# Editing an antibody Fv against Ferrimonas FliT

The surface that the antibody covered on FliT, a protein from Ferrimonas, was mostly helical. It mixed hydrophobic side chains with arginines and lysines, and was bordered by a loop near the target's N terminus. The binder was an Fv, made of a heavy-chain and a light-chain variable domain. Every structure described here, and every rise, fall or lack of change in binding, was estimated by computation rather than measured.

Target sequence: MKDGKTSTEQWLRIGQALEKFAGDQDWARVAQIDRKMQQLLRAQGKPTNDEERQARQALALTHQDVLAQLIGARDRLANEMDRFQQQREGVSAYRRTELSSEPDNH

Starting design: VH: EVQLVESGGGLVQPGGSLRLSCAASGFDLDDYDIHWVRQAPGKGLEWVAYISALFRETYYADSVKGRFTISADTSKNTAYLQMNSLRAEDTAVYYCARNDWGSDGSGLDYWGQGTLVTVSS VL: DIQMTQSPSSLSASVGDRVTITCRASQSISNDLAWYQQKPGKAPKLLIYSASSLQSGVPSRFSGSRSGTDFTLTISSLQPEDFATYYCQQVDSLPWTFGQGTKVEIK

Co-folded model of the target and the binder:
Amino acid sequence: MKDGKTSTEQWLRIGQALEKFAGDQDWARVAQIDRKMQQLLRAQGKPTNDEERQARQALALTHQDVLAQLIGARDRLANEMDRFQQQREGVSAYRRTELSSEPDNH
Amino acid sequence: EVQLVESGGGLVQPGGSLRLSCAASGFDLDDYDIHWVRQAPGKGLEWVAYISALFRETYYADSVKGRFTISADTSKNTAYLQMNSLRAEDTAVYYCARNDWGSDGSGLDYWGQGTLVTVSS
Amino acid sequence: DIQMTQSPSSLSASVGDRVTITCRASQSISNDLAWYQQKPGKAPKLLIYSASSLQSGVPSRFSGSRSGTDFTLTISSLQPEDFATYYCQQVDSLPWTFGQGTKVEIK
Repeated sequence: MKDGKTSTEQWLRIGQALEKFAGDQDWARVAQIDRKMQQLLRAQGKPTNDEERQARQALALTHQDVLAQLIGARDRLANEMDRFQQQREGVSAYRRTELSSEPDNH
Repeated sequence: EVQLVESGGGLVQPGGSLRLSCAASGFDLDDYDIHWVRQAPGKGLEWVAYISALFRETYYADSVKGRFTISADTSKNTAYLQMNSLRAEDTAVYYCARNDWGSDGSGLDYWGQGTLVTVSS
Repeated sequence: DIQMTQSPSSLSASVGDRVTITCRASQSISNDLAWYQQKPGKAPKLLIYSASSLQSGVPSRFSGSRSGTDFTLTISSLQPEDFATYYCQQVDSLPWTFGQGTKVEIK
């Protein structure tokens, strides 16, 4: 009988790698590890004992934290691009300042 | 079909260098760890090193630490073993083999045919 | 490092014999043991992984078992193509280590 089970130690390895590469902001590597994790989860189905359940629960919490870090990084990038855009618009708005008095109603 | 093909072996003098290649086909290096195992003439198997391209992890046997460097180029689906400061006791057939790290206790399921390294003056 | 003590170092047997090869680990390795077959001039071939799981394509006459730190490879009825050298390997802890091998020869 072929034994294809992922061990508790390998679930921990995945979680540690997600944290490490998220901390390095290596989001391409995070995505690669996430794809492999999803592949293993689909192949193995539901946990078969409490130790495996606990390891996968810890991994789920790590995954949620890493997702939050990714969203934060994207938000920071978006804010930087908005500042750059506003600096351009500030230059353009200086040229237009004499023409506009509209209130902010967006 | 899963295949591993080693190349780069040959004759080299002590203190010299060689770079071995392990070209993989039928699977992606991101999905499996690659190990190097060597066998001196008439002797048993000796584990040398591994790389996980996915995890960016390497580990070396004490006998080769500081002299050998394992690396991978996933765009070429190829692993490498850079061997520096070669010694007579490094003379062996070098095999690369893969490990399904996601399957507990899986060992090395596919091996290349090996490449001979001879270190002799 | 985990030592793997493999015995015997060689044995002679006839076609049809039951052959048993053992490995002892110097510490607990759980079920993280693999068995390999190697014929002269060829790469090793995985036979058994996880102590007792038969690799795909390997004949059912091969089996593996564990008792504590003692591991056994059994060939229930030796065939002509089974004359080879057999190695165990622990895959529990780095560095991974092999037993010294058992040569199975024709009697």

Residues are numbered sequentially along each chain, not by an antibody numbering scheme. In the starting model, heavy-chain D33 and E57 formed salt bridges with target R13, while heavy-chain D30 paired with target R29 and heavy-chain R56 with target D26. Heavy-chain L54, F55 and W101 lay against the helices, and heavy-chain residues 102 to 104 followed the target's N-terminal loop. Each step edited the running best, which at first was this starting design.

Step 1. With heavy-chain D33Y and G102L, predicted binding weakened sharply. D33, in CDR-H1, had paired with target R13, and the backbone of G102, in CDR-H3, had hydrogen-bonded to target T6. The variant could not be placed reliably on the target, so its contacts were unknown. Tyrosine removed a charge and leucine added bulk where there had been no side chain, and either could have done the harm.

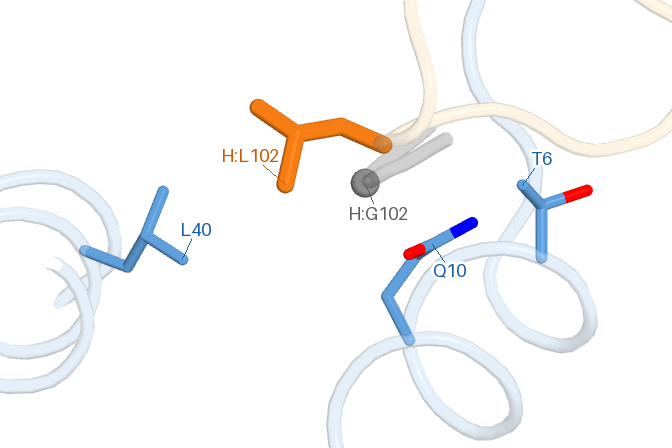
Heavy-chain G102L is shown with the old residue in gray, the new side chain in orange, and target T6, Q10 and L40 in blue. Dashes in these pictures mark polar contacts in a single prediction; a bond that most other predictions lack is treated as absent in the text.

Step 2. One would expect the variant with heavy-chain R56Y and W101Y to bind far more weakly than the running best. R56, in CDR-H2, had rested on target F21 while pairing with target D26, and W101, in CDR-H3, had covered target I14, K36 and L40. No dependable model of the new complex emerged. Tyrosine offers neither arginine's charge nor the full breadth of tryptophan's rings, so both edits may have contributed.

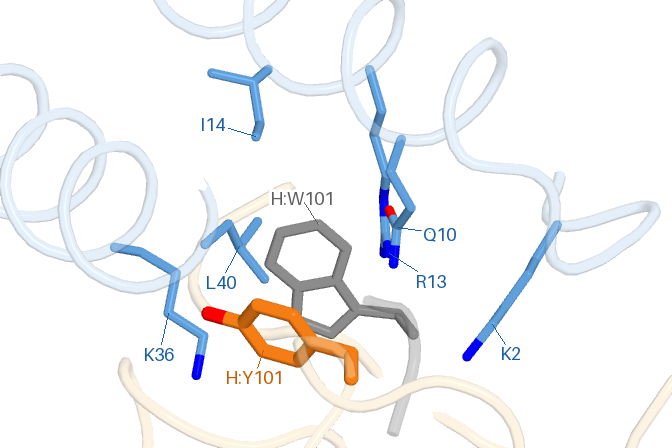
Heavy-chain W101Y is shown among target residues including Q10, I14, K36 and L40.

Step 3. The pairing of heavy-chain L54E and R56Y gave a large loss of predicted affinity. L54, in CDR-H2, had nestled against target Q32, I33 and K36, but the variant's position on the target was uncertain. A carboxylate is costly to shield from water and may have suited the leucine's site poorly, although the accompanying loss of the arginine that paired with target D26 was also a possible cause.

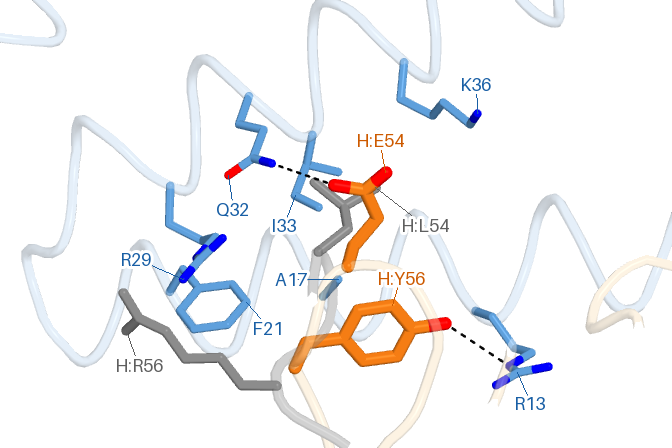
Heavy-chain L54E and R56Y are shown with target residues including F21, R29, Q32, I33 and K36.

Step 4. With heavy-chain D104P and light-chain N31D, predicted binding held about steady. D104, in CDR-H3, had made a backbone-to-backbone hydrogen bond with target K5 and touched target S7. Proline, which has no amide hydrogen, gave up both contacts and leaned on target Q10, while light-chain Y49 gained a hydrogen bond to target D3. Light-chain position 31 had no lasting contact before or after. The exchanges apparently balanced, and neither edit was kept.

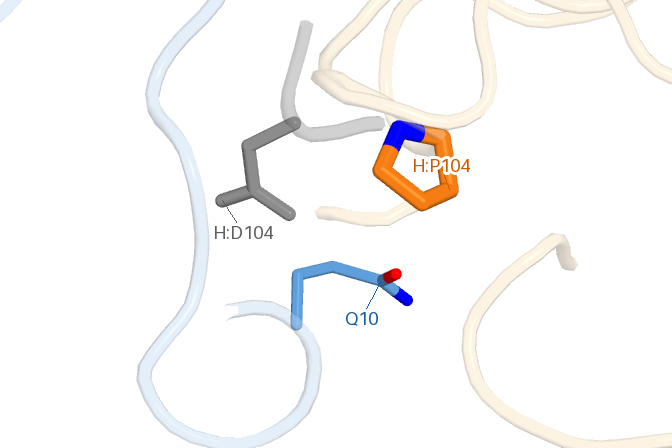
Heavy-chain D104P is shown beside target Q10, with the old binder laid onto the new pose.

Step 5. The variant with heavy-chain D33A and light-chain S53D was expected to bind much more weakly than the running best. Alanine could not replace the salt bridge to target R13, whereas light-chain S53, in CDR-L2, had only grazed target M1. The heavy-chain edit was thus the likelier cause, but the variant gave no trustworthy bound structure, and this step alone could not separate the two.

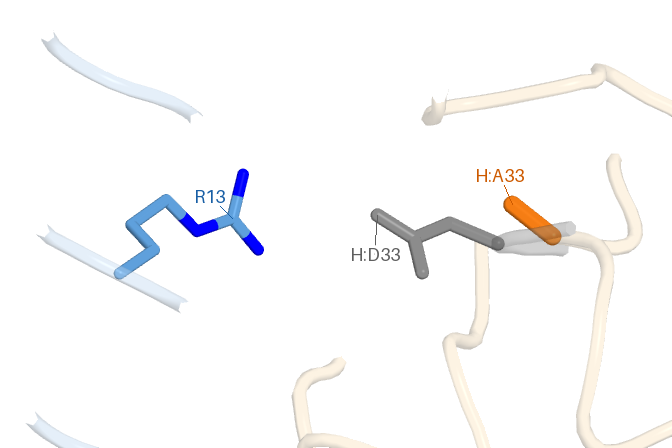
Heavy-chain D33A is shown beside target R13.

Step 6. Heavy-chain S52T led to a large drop in predicted affinity. The serine had made only glancing contact with target R13, and the threonine variant had no well-defined placement, so the contacts did not explain the size of the effect. Perhaps the added methyl group crowded that arginine or disturbed the neighboring CDR-H2 residues.

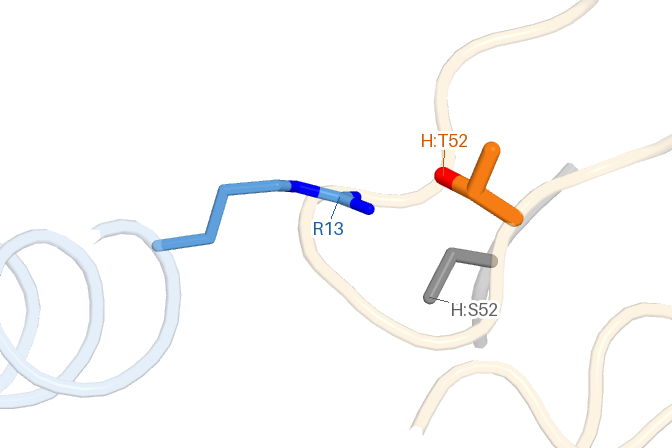
Heavy-chain S52T is shown next to target R13.

Step 7. With heavy-chain W101E, modelled binding weakened. Tryptophan's packing against target I14, K36 and L40 disappeared. The glutamate made a backbone hydrogen bond to target Q10, and heavy-chain D31 gained one to target K36. These polar contacts seemed a poor substitute for a broad ring lying over hydrophobic side chains and the aliphatic stem of a lysine.

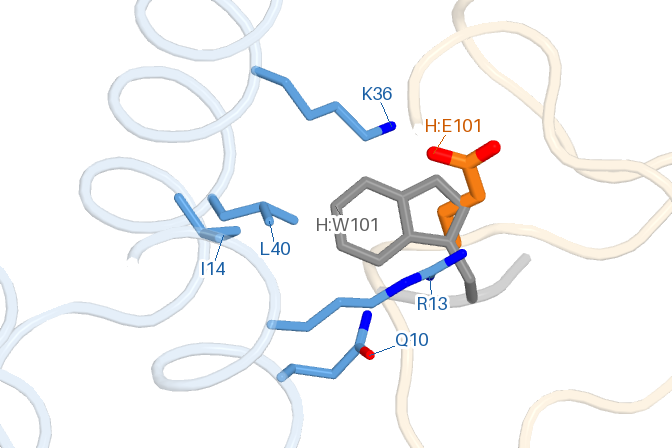
Heavy-chain W101E is shown with target Q10, R13, I14, K36 and L40.

Step 8. One would expect heavy-chain L54Y with light-chain S53E to hold the target far less tightly than the running best did. Tyrosine may have been too bulky for the leucine's place against target Q32, I33 and K36. However, the variant's binding mode was unresolved, and an effect of the new light-chain charge, where serine had brushed target M1, could not be excluded.

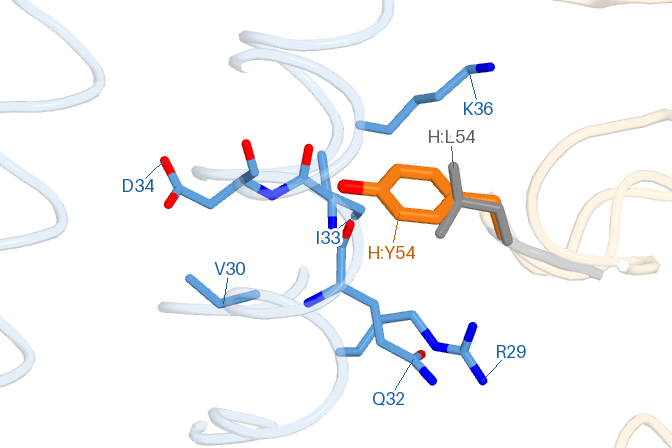
Heavy-chain L54Y is shown with target residues including Q32, I33 and K36, with the variant laid onto the earlier design's pose.

Step 9. Heavy-chain D33F, made alone, produced a large loss of predicted affinity. An aromatic ring can stack against arginine, but here no convincing complex took the place of the one with a salt bridge to target R13. Either the missing charge or the added bulk could have been responsible.

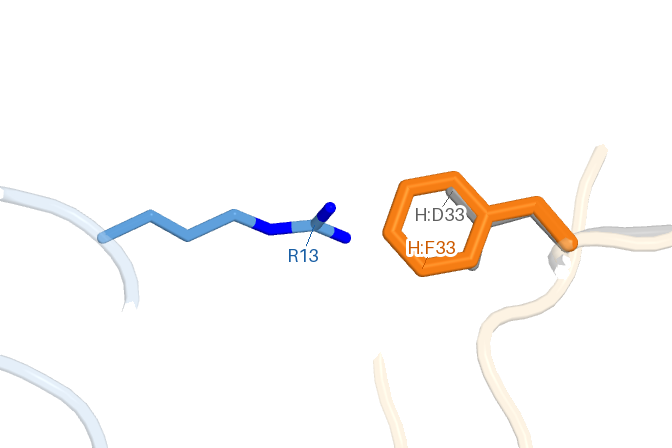
Heavy-chain D33F is shown near target R13, with the variant laid onto the earlier design's pose.

Step 10. With heavy-chain D33A alone, computed binding fell steeply. Again the Fv could not be positioned with confidence. Since alanine is too small to crowd its neighbors, the simplest reading was that the carboxylate facing target R13 mattered. The result also showed that a large loss like that of step 5 did not require the light-chain edit.

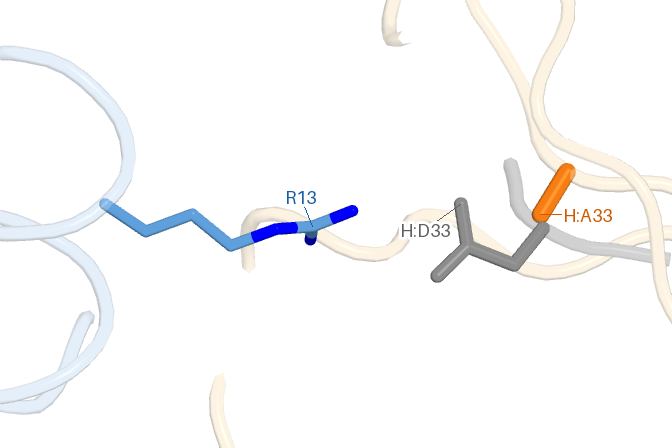
Heavy-chain D33A is shown with target R13.

Step 11. The variant with heavy-chain S103K and light-chain D92G was expected to bind more tightly than the running best. S103, in CDR-H3, had touched target G4, whereas the lysine found no lasting partner. Light-chain position 92, in CDR-L3, had none before or after. Elsewhere, heavy-chain D31 gained a salt bridge with target K36, and heavy-chain D30 lost its bridge with target R29. These contacts did not clearly explain the gain, and neither edit could be credited alone. Both were carried forward in the new running best.

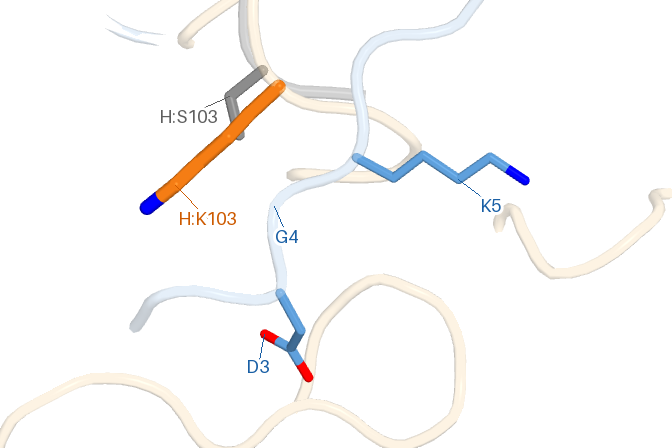
Heavy-chain S103K is shown alongside target D3, G4 and K5.

Step 12. Heavy-chain D30L brought a gain in predicted affinity. In the running best, this CDR-H1 aspartate had hydrogen-bonded to target Q32, and leucine packed against the same residue instead. Heavy-chain D31 exchanged its salt bridge with target K36 for a backbone hydrogen bond, heavy-chain G102 regained its bond to target T6, and heavy-chain K103 settled against target G4. With the bridge to target R29 already gone, nonpolar packing may have been worth more than a hydrogen bond for which water competes. The edit joined the running best.

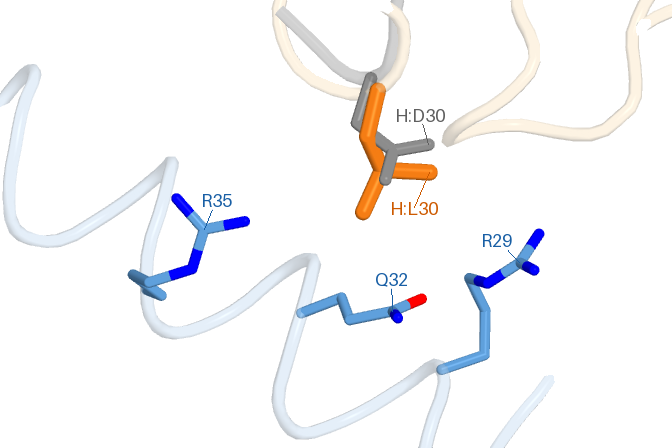
Heavy-chain D30L is shown with target R29, Q32 and R35.

Step 13. With heavy-chain K103F, predicted binding weakened. Lysine had rested only on target G4, while phenylalanine also reached target K2, L40 and A43. In addition, heavy-chain D104 gained hydrogen bonding to target S7, and heavy-chain S106 met target K2. The added contacts did not account for the loss, a reminder that a more extensive interface need not be a more favorable one. Lysine was retained.

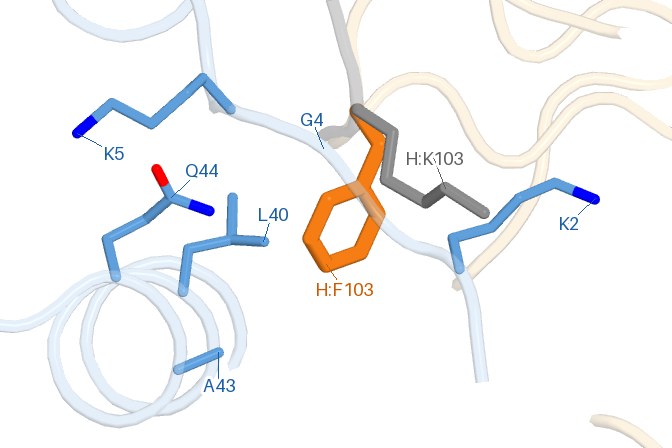
Heavy-chain K103F is shown among target residues including K2, G4, L40 and A43.

Step 14. One would expect the variant with heavy-chain D33E and W101I to bind far more weakly than the running best. Glutamate preserved the salt bridge with target R13, but isoleucine touched only target K36, where tryptophan had spanned target Q10, I14, K36 and L40. A new salt bridge from heavy-chain D100 to target K36 and a hydrogen bond from heavy-chain D104 to target S7 did not compensate. Lost packing was a plausible cause, though the longer acid at position 33 may also have fitted poorly. Neither edit was kept.

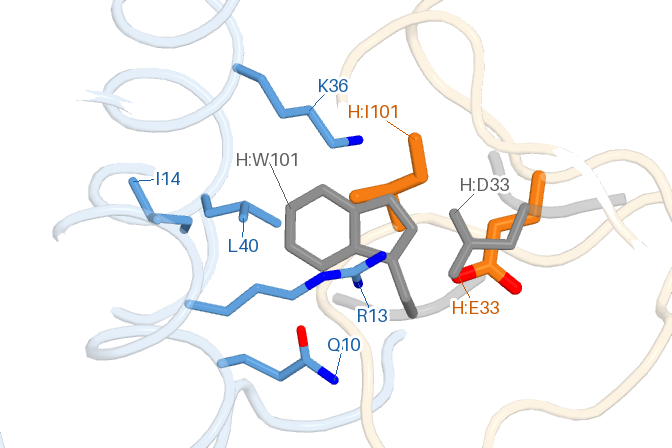
Heavy-chain D33E and W101I are shown with target Q10, R13, I14, K36 and L40.

Step 15. Heavy-chain F55W together with W101D gave a large fall in predicted affinity. F55, in CDR-H2, had lain against target R13, I14 and A17, sharing I14 with heavy-chain W101. No reliable complex was obtained. Aspartate probably sacrificed the tryptophan's packing, as glutamate had in step 7, so the larger ring at position 55 could not be judged separately. The running best was unchanged.

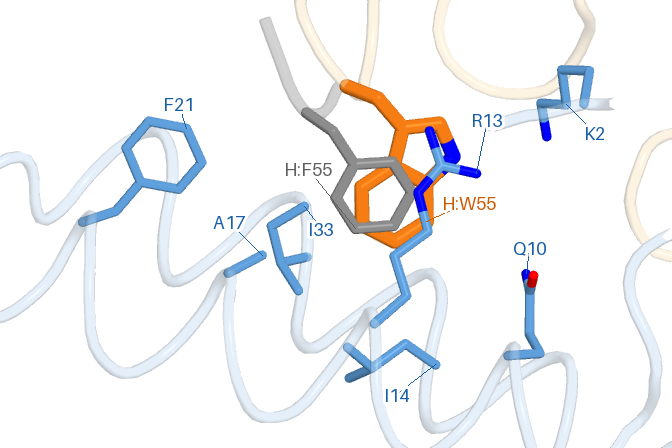
Heavy-chain F55W is shown with target residues including R13, I14, A17 and F21.

The best design overall was the one from step 12, carrying heavy-chain D30L and S103K and light-chain D92G. It was predicted to bind far better than the starting design, and its interface was modelled with confidence.

Final design: VH: EVQLVESGGGLVQPGGSLRLSCAASGFDLLDYDIHWVRQAPGKGLEWVAYISALFRETYYADSVKGRFTISADTSKNTAYLQMNSLRAEDTAVYYCARNDWGKDGSGLDYWGQGTLVTVSS VL: DIQMTQSPSSLSASVGDRVTITCRASQSISNDLAWYQQKPGKAPKLLIYSASSLQSGVPSRFSGSRSGTDFTLTISSLQPEDFATYYCQQVGSLPWTFGQGTKVEIK

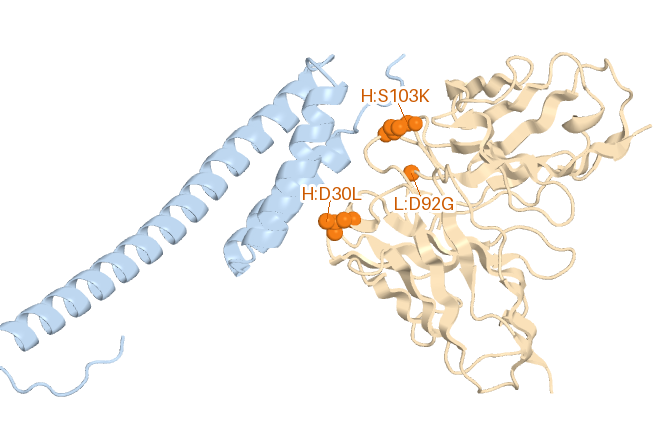
The whole final complex is shown with the target in pale blue, the binder in pale orange, and the side chains that differ from the start as orange spheres.

Against this target, the predictions favored a binder that met the helices' charges while covering their hydrophobic surface. The clearest preferences were for aspartate at heavy-chain position 33, facing target R13, and a broad aromatic side chain, tryptophan, at heavy-chain position 101, over target I14, K36 and L40. The small serine at heavy-chain position 52 was strongly preferred even to threonine. Hydrophobic heavy-chain L54 and F55 completed the packing, and heavy-chain D31, R56 and E57 paired with target R35, D26 and R13, respectively, although none of these was edited alone.

The predicted gains came from outside that core, through leucine at heavy-chain position 30 against target Q32, and through the combination of heavy-chain K103 and light-chain G92. The predictions argued against removing the acid at heavy-chain position 33, replacing heavy-chain W101 with a smaller or acidic residue, enlarging heavy-chain S52, or putting phenylalanine at heavy-chain position 103 merely to add contacts.